A nanobody against the HptB-dependent anti anti-sigma factor of Marinagarivorans

The surface covered by this nanobody comprised the target's N-terminal strand, one face of a neighbouring helix and an acidic loop. The target was the HptB-dependent secretion and biofilm anti anti-sigma factor from Marinagarivorans. All structures and outcomes described here were predicted by computer, and none was checked in the laboratory.

Target sequence: MIVEERENGKFILVLDDVFDFKRVEEFRACYEGISLEKSKEVSIDFTHTRYMDSSALGMLLNVKNYFKSSSATIKIVSVNEQIRKILTISRFDQRFVIE

Starting nanobody: DVQLVESGGGLVQAGGSLRVSCAASGRTFSKYAFGWFRQAPGKEREFVAAINRNGGSTYYADSVKGRFTISRDSAKNTVYLQMNSLKPEDTAVYYCAAVKAVIITSSRNERLYKYWGQGTQVTVSS

Structure prediction before any mutation:
């Protein structure tokens, strides 16, 4: 996983091919390394992600909770059809901006 | 953008040591995280090591952990891979790769790296 800093307080967390329970520590290290003071938007980028398990839903909620005090908008971006379906069934479109 | 040139490859006996270098050209060395990858003949390219842009965090493949050390020198715009206790299985072309990122973890996915060198051959004789 990588975190890219863009202009205007935008950060992009780019996921690997698989986003599952084994990635919990790695994912936390990534988003906890983002400055709460500088961040206005954090996008979780699924461009390379082909598979997501049920643990990933909890991991996404954890990043949202981490930024809850900072006013940053948390987005989910570039999901494939299968992952979009999982997020929609789980009502994540009501909790996250999904682009 | 960044251009990467590897050097320091060669022939070394098993149990020996070698340091390969990756010279990065450009004004933005401090904005890049770096990785080392290797490809043996007939095999897929595999992750070896990665280093964050500030040098604070390093990551290694299990097969090289404890034997290889990645480092960076911002004064020389250079990334190093110190390879100790070399084995014939370490024989490969070693590639330096870069991505403009504030954080990089144990990312083994070569598709996350935007810029690549041409590689340097390391040959470990028995």
């Amino acid at each position: 996983m990588i975190v890219e800093e863009r202009e205007n307080g935008k950060f992009i967390l780019v996921l690997d091919d698989v986003f599952d329970f084994k990635r919990v520590e790695e994912f936390r290290a990534c988003y906890e390394g983002i400055s709460l003071e500088k961040s206005k938007e954090v996008s979780i980028d699924f461009t390379h992600t082909r598979y997501m398990d049920s643990s990933a839903l909890g991991m996404l909620l954890n990043v949202k909770n981490y930024f809850k005090s900072s006013s940053a908008t948390i987005k989910i971006v570039s999901v494939n059809e299968q992952i979009r379906k999982i997020l929609t069934i789980s009502r994540f479109d009501q909790r996250f901006v999904i682009e | 953008d960044v251009q990467l040139v590897e050097s320091g490859g060669g022939l070394v006996q098993a149990g020996g040591s070698l340091r390969v270098s990756c010279a990065a050209s450009g004004r933005t060395f401090s904005k890049y995280a770096f990785g080392w990858f290797r490809q043996a003949p007939g095999k897929e390219r595999e992750f070896v090591a990665a280093i964050n842009r500030n040098g604070g965090s390093t990551y290694y493949a299990d097969s090289v952990k404890g034997r290889f050390t990645i480092s960076r020198d911002s004064a020389k715009n250079t990334v190093y891979l110190q390879m100790n206790s070399l084995k014939p299985e370490d024989t490969a072309v070693y590639y330096c790769a870069a991505v403009k990122a504030v954080i990089i973890t144990s990312s083994r996915n070569e598709r996350l790296y935007k810029y690549w060198g041409q590689g340097t051959q390391v040959t470990v004789s028995s």

Residues are numbered sequentially along each chain, without an antibody scheme. In the starting model, the binder's CDR3 loop paired with the target strand through backbone hydrogen bonds, from V102 and I103 to target V3 and from T105 to target M1. Each design swapped binder residues in the reference, meaning the best design so far, and was compared with it. The starting nanobody was the first reference.

The first design made the swap T105M. The threonine had hydrogen-bonded to target M1 and E26 and rested against E26 and C30 on the helix. Predicted binding was weaker. No reliable model of the complex emerged, so there were no contacts to explain why.

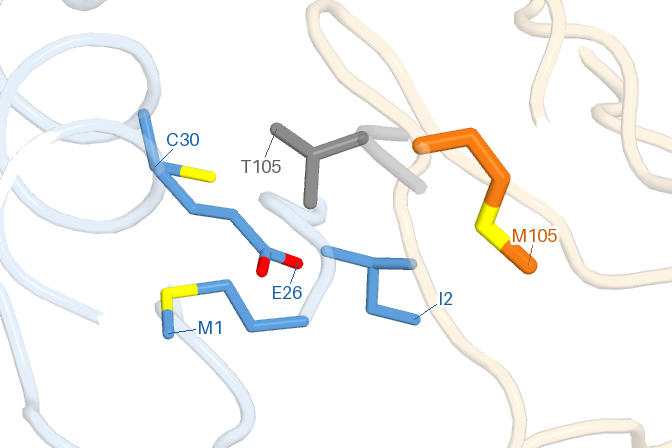
T105M beside target M1, I2, E26 and C30, with the old side chain in gray, the new one in orange and target residues in blue. In every panel, a dashed line is a polar contact in that particular model; a bond that most other predictions lack is treated as absent in the text.

The next design combined V102A, T105N and R111M. V102 had lain against target V3 and E5, T105 had bridged strand and helix, and R111 had formed a salt bridge with target D17. The combination weakened predicted binding. The binder's placement was uncertain, and no single swap could be blamed.

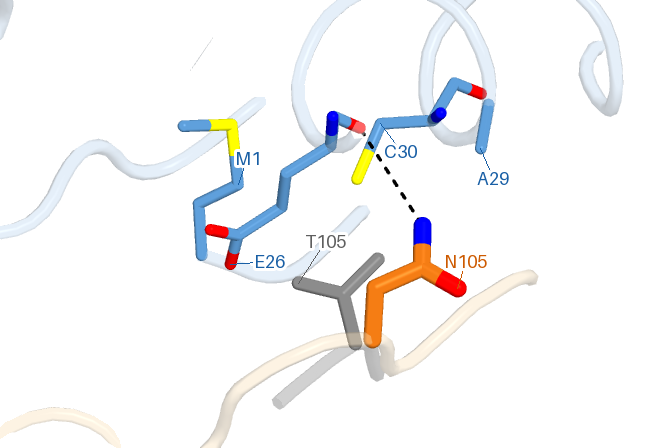
T105N with target M1, E26, A29 and C30.

T105Q put a longer polar side chain where threonine had met target M1, E26 and C30. Predicted binding was about the same, and the reference stood. Glutamine kept the backbone pairing with M1 and reached target A29, but lacked threonine's side-chain hydrogen bonds, which suggested that those bonds were replaceable.

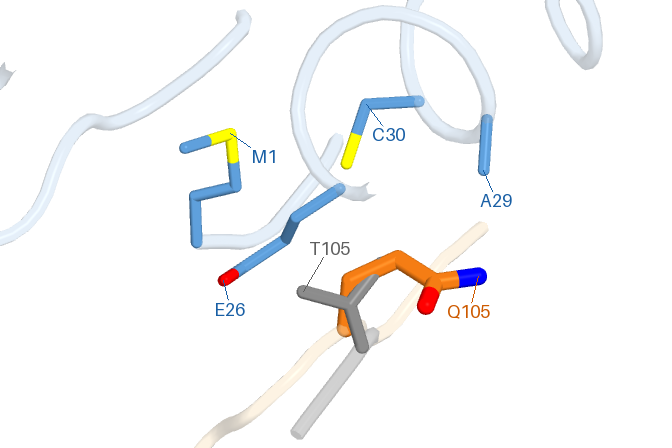
T105Q with target M1, E26, A29 and C30.

I103V trimmed a methyl group from a side chain lying against target V3, C30 and G33. This left predicted binding essentially unchanged, and isoleucine stayed. Valine kept the same partners, so the extra carbon seemed dispensable. Elsewhere, binder R53 gained a salt bridge with target E5.

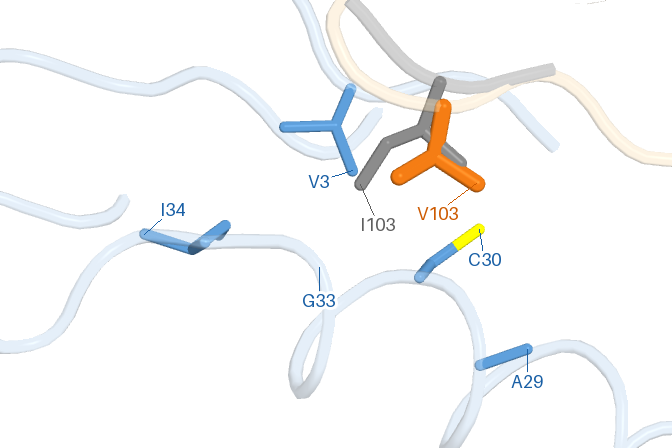
I103V among target V3, A29, C30, G33 and I34.

I103M offered the same patch a flexible, unbranched side chain. Predicted binding again held level, and the swap was not kept. Methionine touched target V3 and C30 but no longer G33. The site apparently tolerated several non-aromatic hydrophobic shapes.

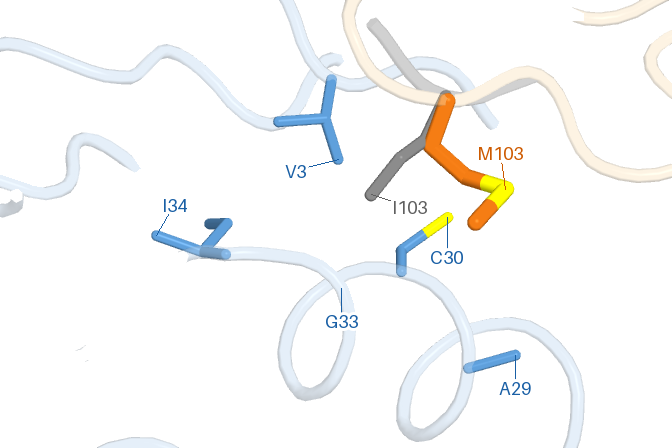
I103M among target V3, A29, C30, G33 and I34.

K100L and S106L placed leucines at the margins, where the lysine had only grazed target E4 and the serine target E26. The pair gave weaker predicted binding, with no dependable bound arrangement. Hydrophobic groups may have suited these acidic surroundings poorly, though neither swap was tried alone.

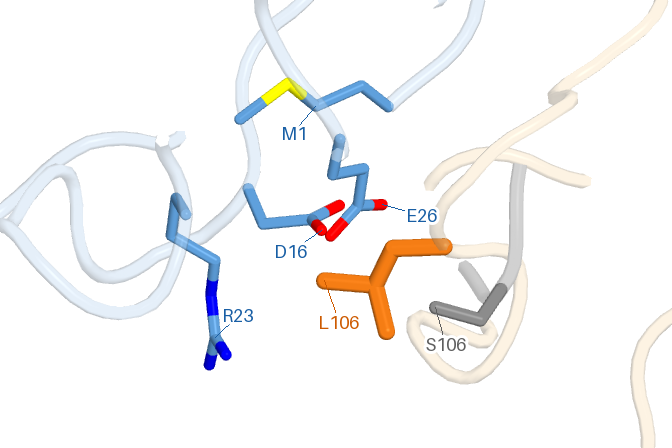
S106L laid onto the earlier design's pose, with target M1, D16, R23 and E26.

N109H replaced an asparagine that had hydrogen-bonded to target D17. There was no clear change in predicted binding, so the reference remained. Histidine kept that bond and leaned on target D16 and D17, while binder S107 bonded to D16 and binder R53 paired with target E5. The added contacts brought no evident benefit.

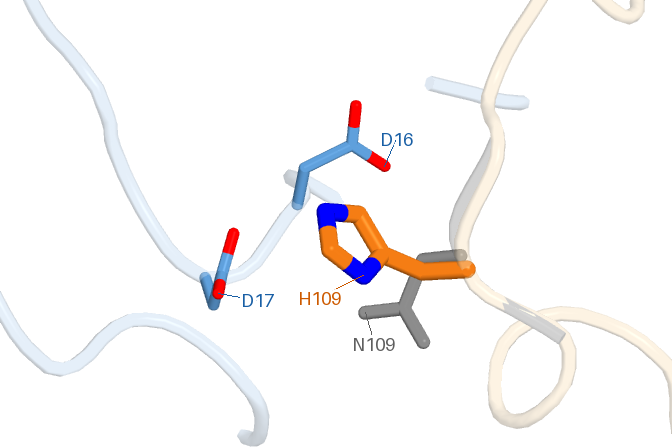
N109H beside target D16 and D17.

R53W changed a CDR2 arginine that had just brushed target E5. Predicted binding stayed much as it was, and the swap was set aside. Tryptophan found no lasting partner on the target, consistent with a position outside the main interface.

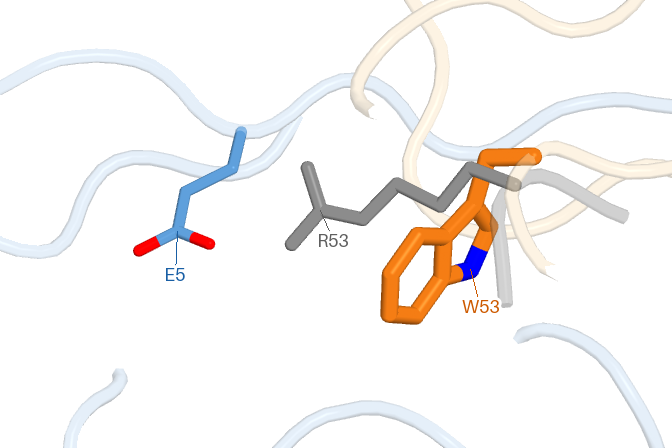
R53W near target E5.

V102W, I104Y and S106H brought rings into CDR3. V102 had touched target V3 and E5, I104 had covered target I2, and S106 had skimmed target E26. Predicted binding came out weaker, and the complex could not be modelled with confidence. Crowding along the paired strands was one possible cause.

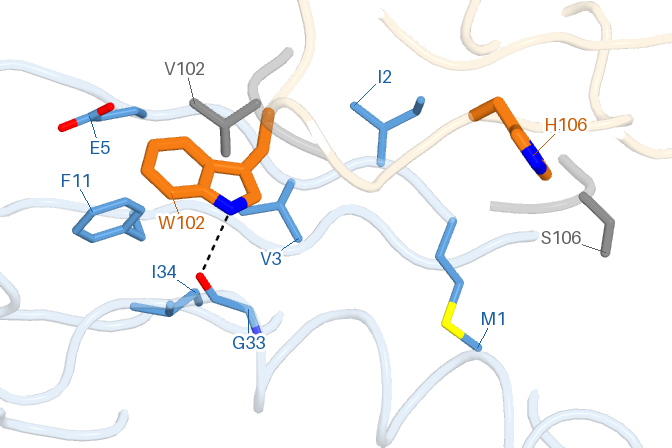
V102W and S106H with target M1, I2, V3, E5, F11, G33 and I34.

V102L and N109F enlarged the valine beside target V3 and E5 and the asparagine bonded to target D17. Predicted binding was stronger, and this design became the reference. Leucine preserved the backbone pairing and touched target V3 and F11, while phenylalanine lay against target D16, D17 and H48. Both plausibly buried more surface, but their contributions could not be separated.

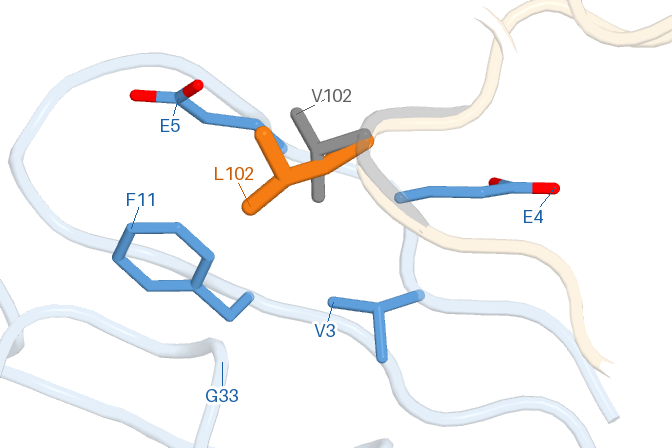
V102L with target V3, E4, E5, F11 and G33.

R111K kept the positive charge of a residue that, in the new reference, leaned on target H48. The swap strengthened predicted binding and was carried forward. Lysine made only glancing contact with H48, while binder A101 settled against target I2 and binder L112 against target M1. The slimmer side chain may have let the loop sit closer to the strand.

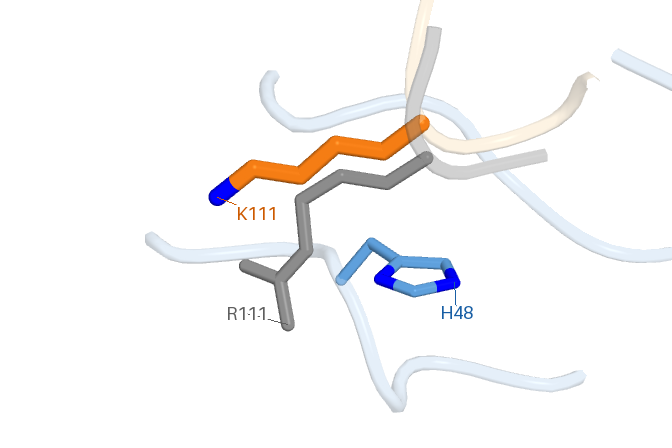
R111K beside target H48.

A101M and I103F added bulk where alanine had touched target I2 and isoleucine had met target V3, C30 and G33. Predicted binding was far weaker. M101 lost I2 and only grazed target V3 and E4, F103 exchanged G33 for target A29, and binder L112 left target M1. One or both side chains were probably too large for a close fit.

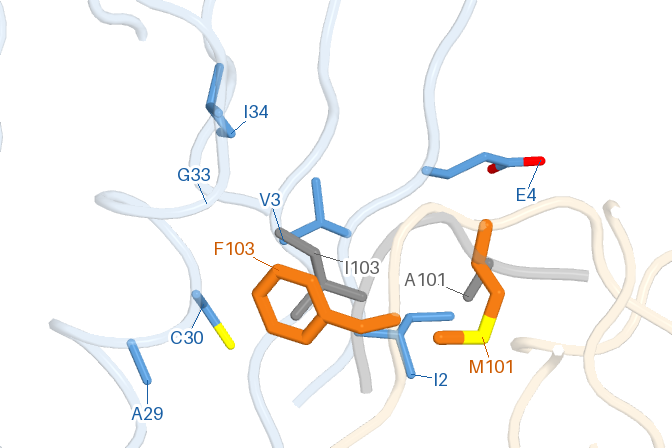
I103F and A101M with target I2, V3, E4, A29, C30, G33 and I34.

L102F and L112F replaced leucines that had contacted target V3 and F11, and target M1 and V14, respectively. The result was weaker predicted binding. F112 spread further, onto target I2, L15, D16 and H48, but F102 lost F11, binder A101 lost I2 and binder F109 lost target D17. The wider contact may not have repaid the disturbance elsewhere.

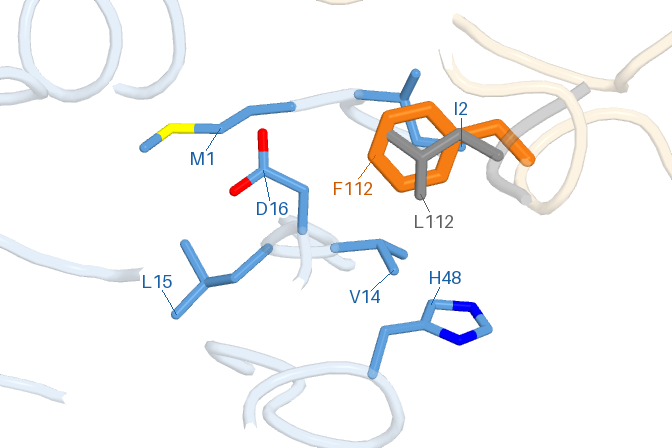
L112F with target M1, I2, V14, L15, D16 and H48.

T105M was then combined with S106G and R108G. T105 had bonded to target M1 and E26, the S106 backbone had bonded to E26, and R108 had lacked a consistent partner. Predicted binding became far stronger, making this the reference. Methionine kept the backbone pairing with M1 and lay across target E26, A29 and C30, while the glycines made little or no contact. Since T105M alone had weakened predicted binding in the starting nanobody, context evidently mattered. The glycines may have let the loop accommodate methionine or helped in their own right, and the swaps retained earlier could also have contributed.

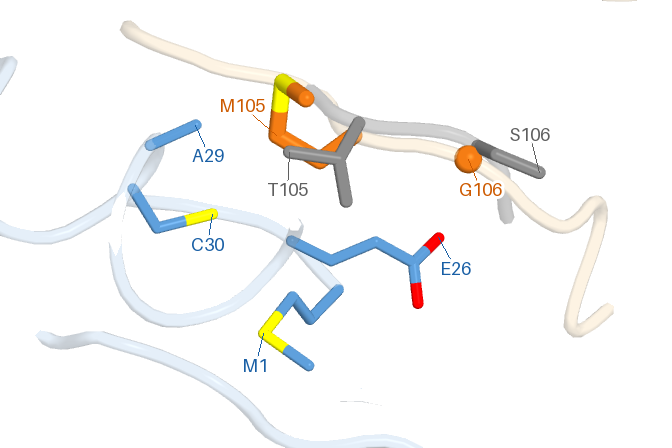
T105M and S106G with target M1, E26, A29 and C30.

L102R and G106Y altered the leucine against target V3 and F11 and the glycine at the edge of target E26. Predicted binding was much weaker, and no trustworthy placement was found. A charge on the hydrophobic patch or a bulky ring in the loop could each have been responsible.

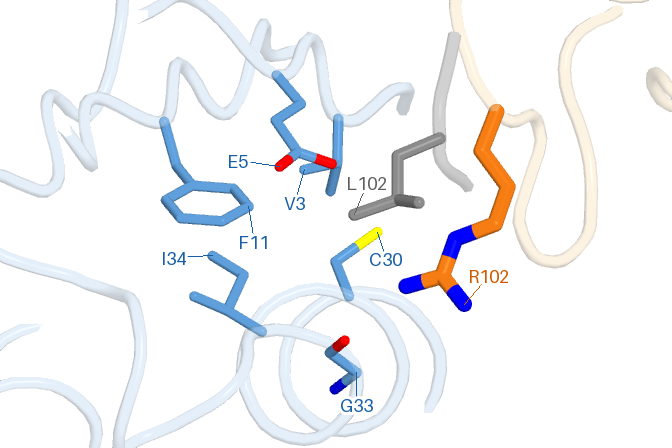
L102R with target V3, E5, F11, C30, G33 and I34.

F109T put a small polar residue where the ring had met target D16, D17 and H48. This made predicted binding far weaker. Threonine touched and hydrogen-bonded to D16 but reached neither of the others, suggesting that the bond was a poor substitute for the ring's broad face.

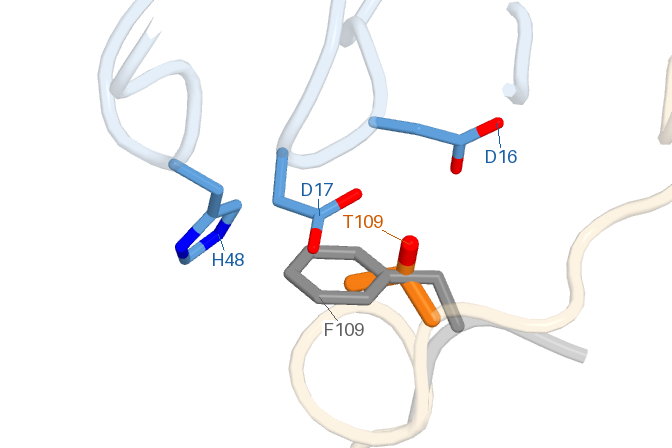
F109T with target D16, D17 and H48.

F109S replaced the same ring with a still smaller side chain. Predicted binding was again much weaker than for the reference. Serine contacted only target D16, and binder L112 slipped off target I2. Together, these two single swaps implied that position 109 needed enough reach to span the acidic loop and target H48.

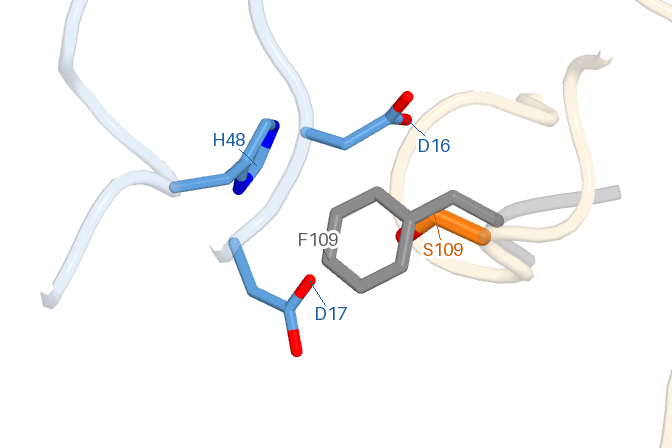
F109S with target D16, D17 and H48.

L112T shortened a residue that had rested on target M1, I2 and V14. Stronger predicted binding followed, and the design became the reference. Threonine retained only I2, so the contacts did not explain the gain.

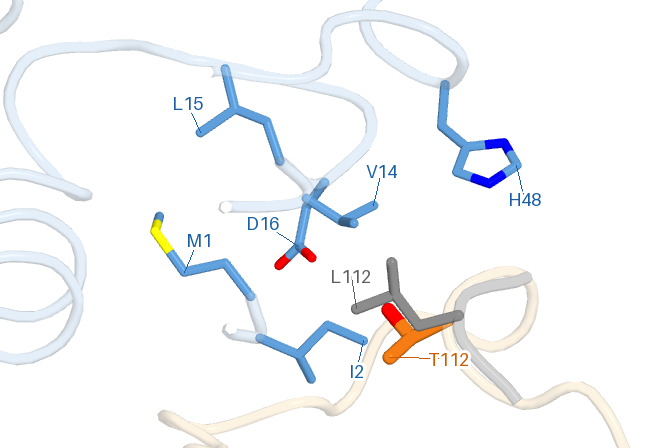
L112T with target M1, I2, V14, L15, D16 and H48.

M105V and T112I changed the methionine on target E26, A29 and C30 and the threonine on target I2. Predicted binding was comparable, leaving the reference in place. Both new residues kept the same partners, although binder K111 lost its contact with target H48. Both positions seemed to allow some variation, unless opposing effects had cancelled.

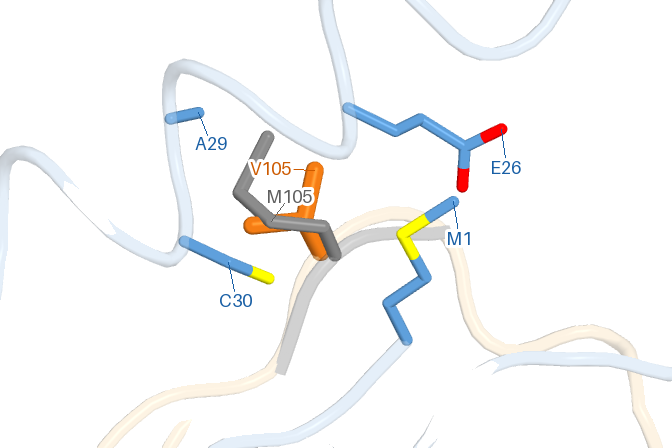
M105V with target M1, E26, A29 and C30.

The best design overall carried V102L, T105M, S106G, R108G, N109F, R111K and L112T. Its interface was modelled with confidence, and its predicted binding was far stronger than that of the starting nanobody.

Final sequence: DVQLVESGGGLVQAGGSLRVSCAASGRTFSKYAFGWFRQAPGKEREFVAAINRNGGSTYYADSVKGRFTISRDSAKNTVYLQMNSLKPEDTAVYYCAAVKALIIMGSGFEKTYKYWGQGTQVTVSS

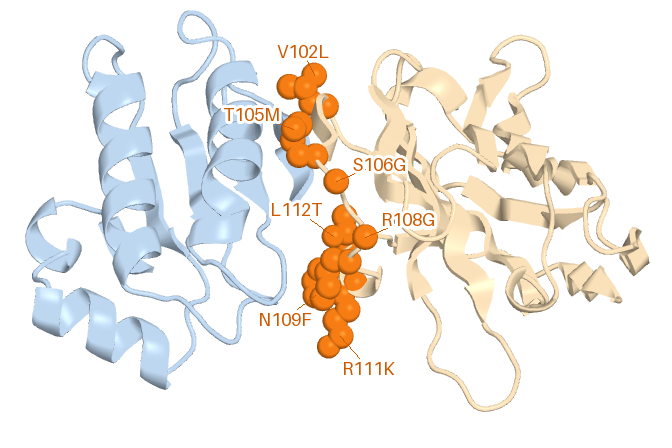
The whole final complex, with the target in pale blue, the binder in pale orange and side chains that differ from the start as orange spheres.

The predictions favored a CDR3 that paired its backbone with target M1 and V3 and laid medium-sized hydrophobic side chains alongside. On the binder, that meant leucine at 102 reaching target F11, and isoleucine, valine or methionine at 103 between strand and helix. Methionine, or perhaps valine, at 105 suited the helix in designs with glycines at 106 and 108. Binder V99, A101, I104 and T112 gathered around target I2. The clearest single preference was for phenylalanine at 109 over target D16, D17 and H48, with lysine preferred to arginine at 111 and threonine to leucine at 112.

The predictions disfavored serine or threonine in place of that ring. They also went against designs with bulkier residues at 101 or 106, aromatics at 102 to 104, or a charge at 102, although those swaps were seen only in combinations. Overall, they favored a close fit along the target strand over simply adding contacts.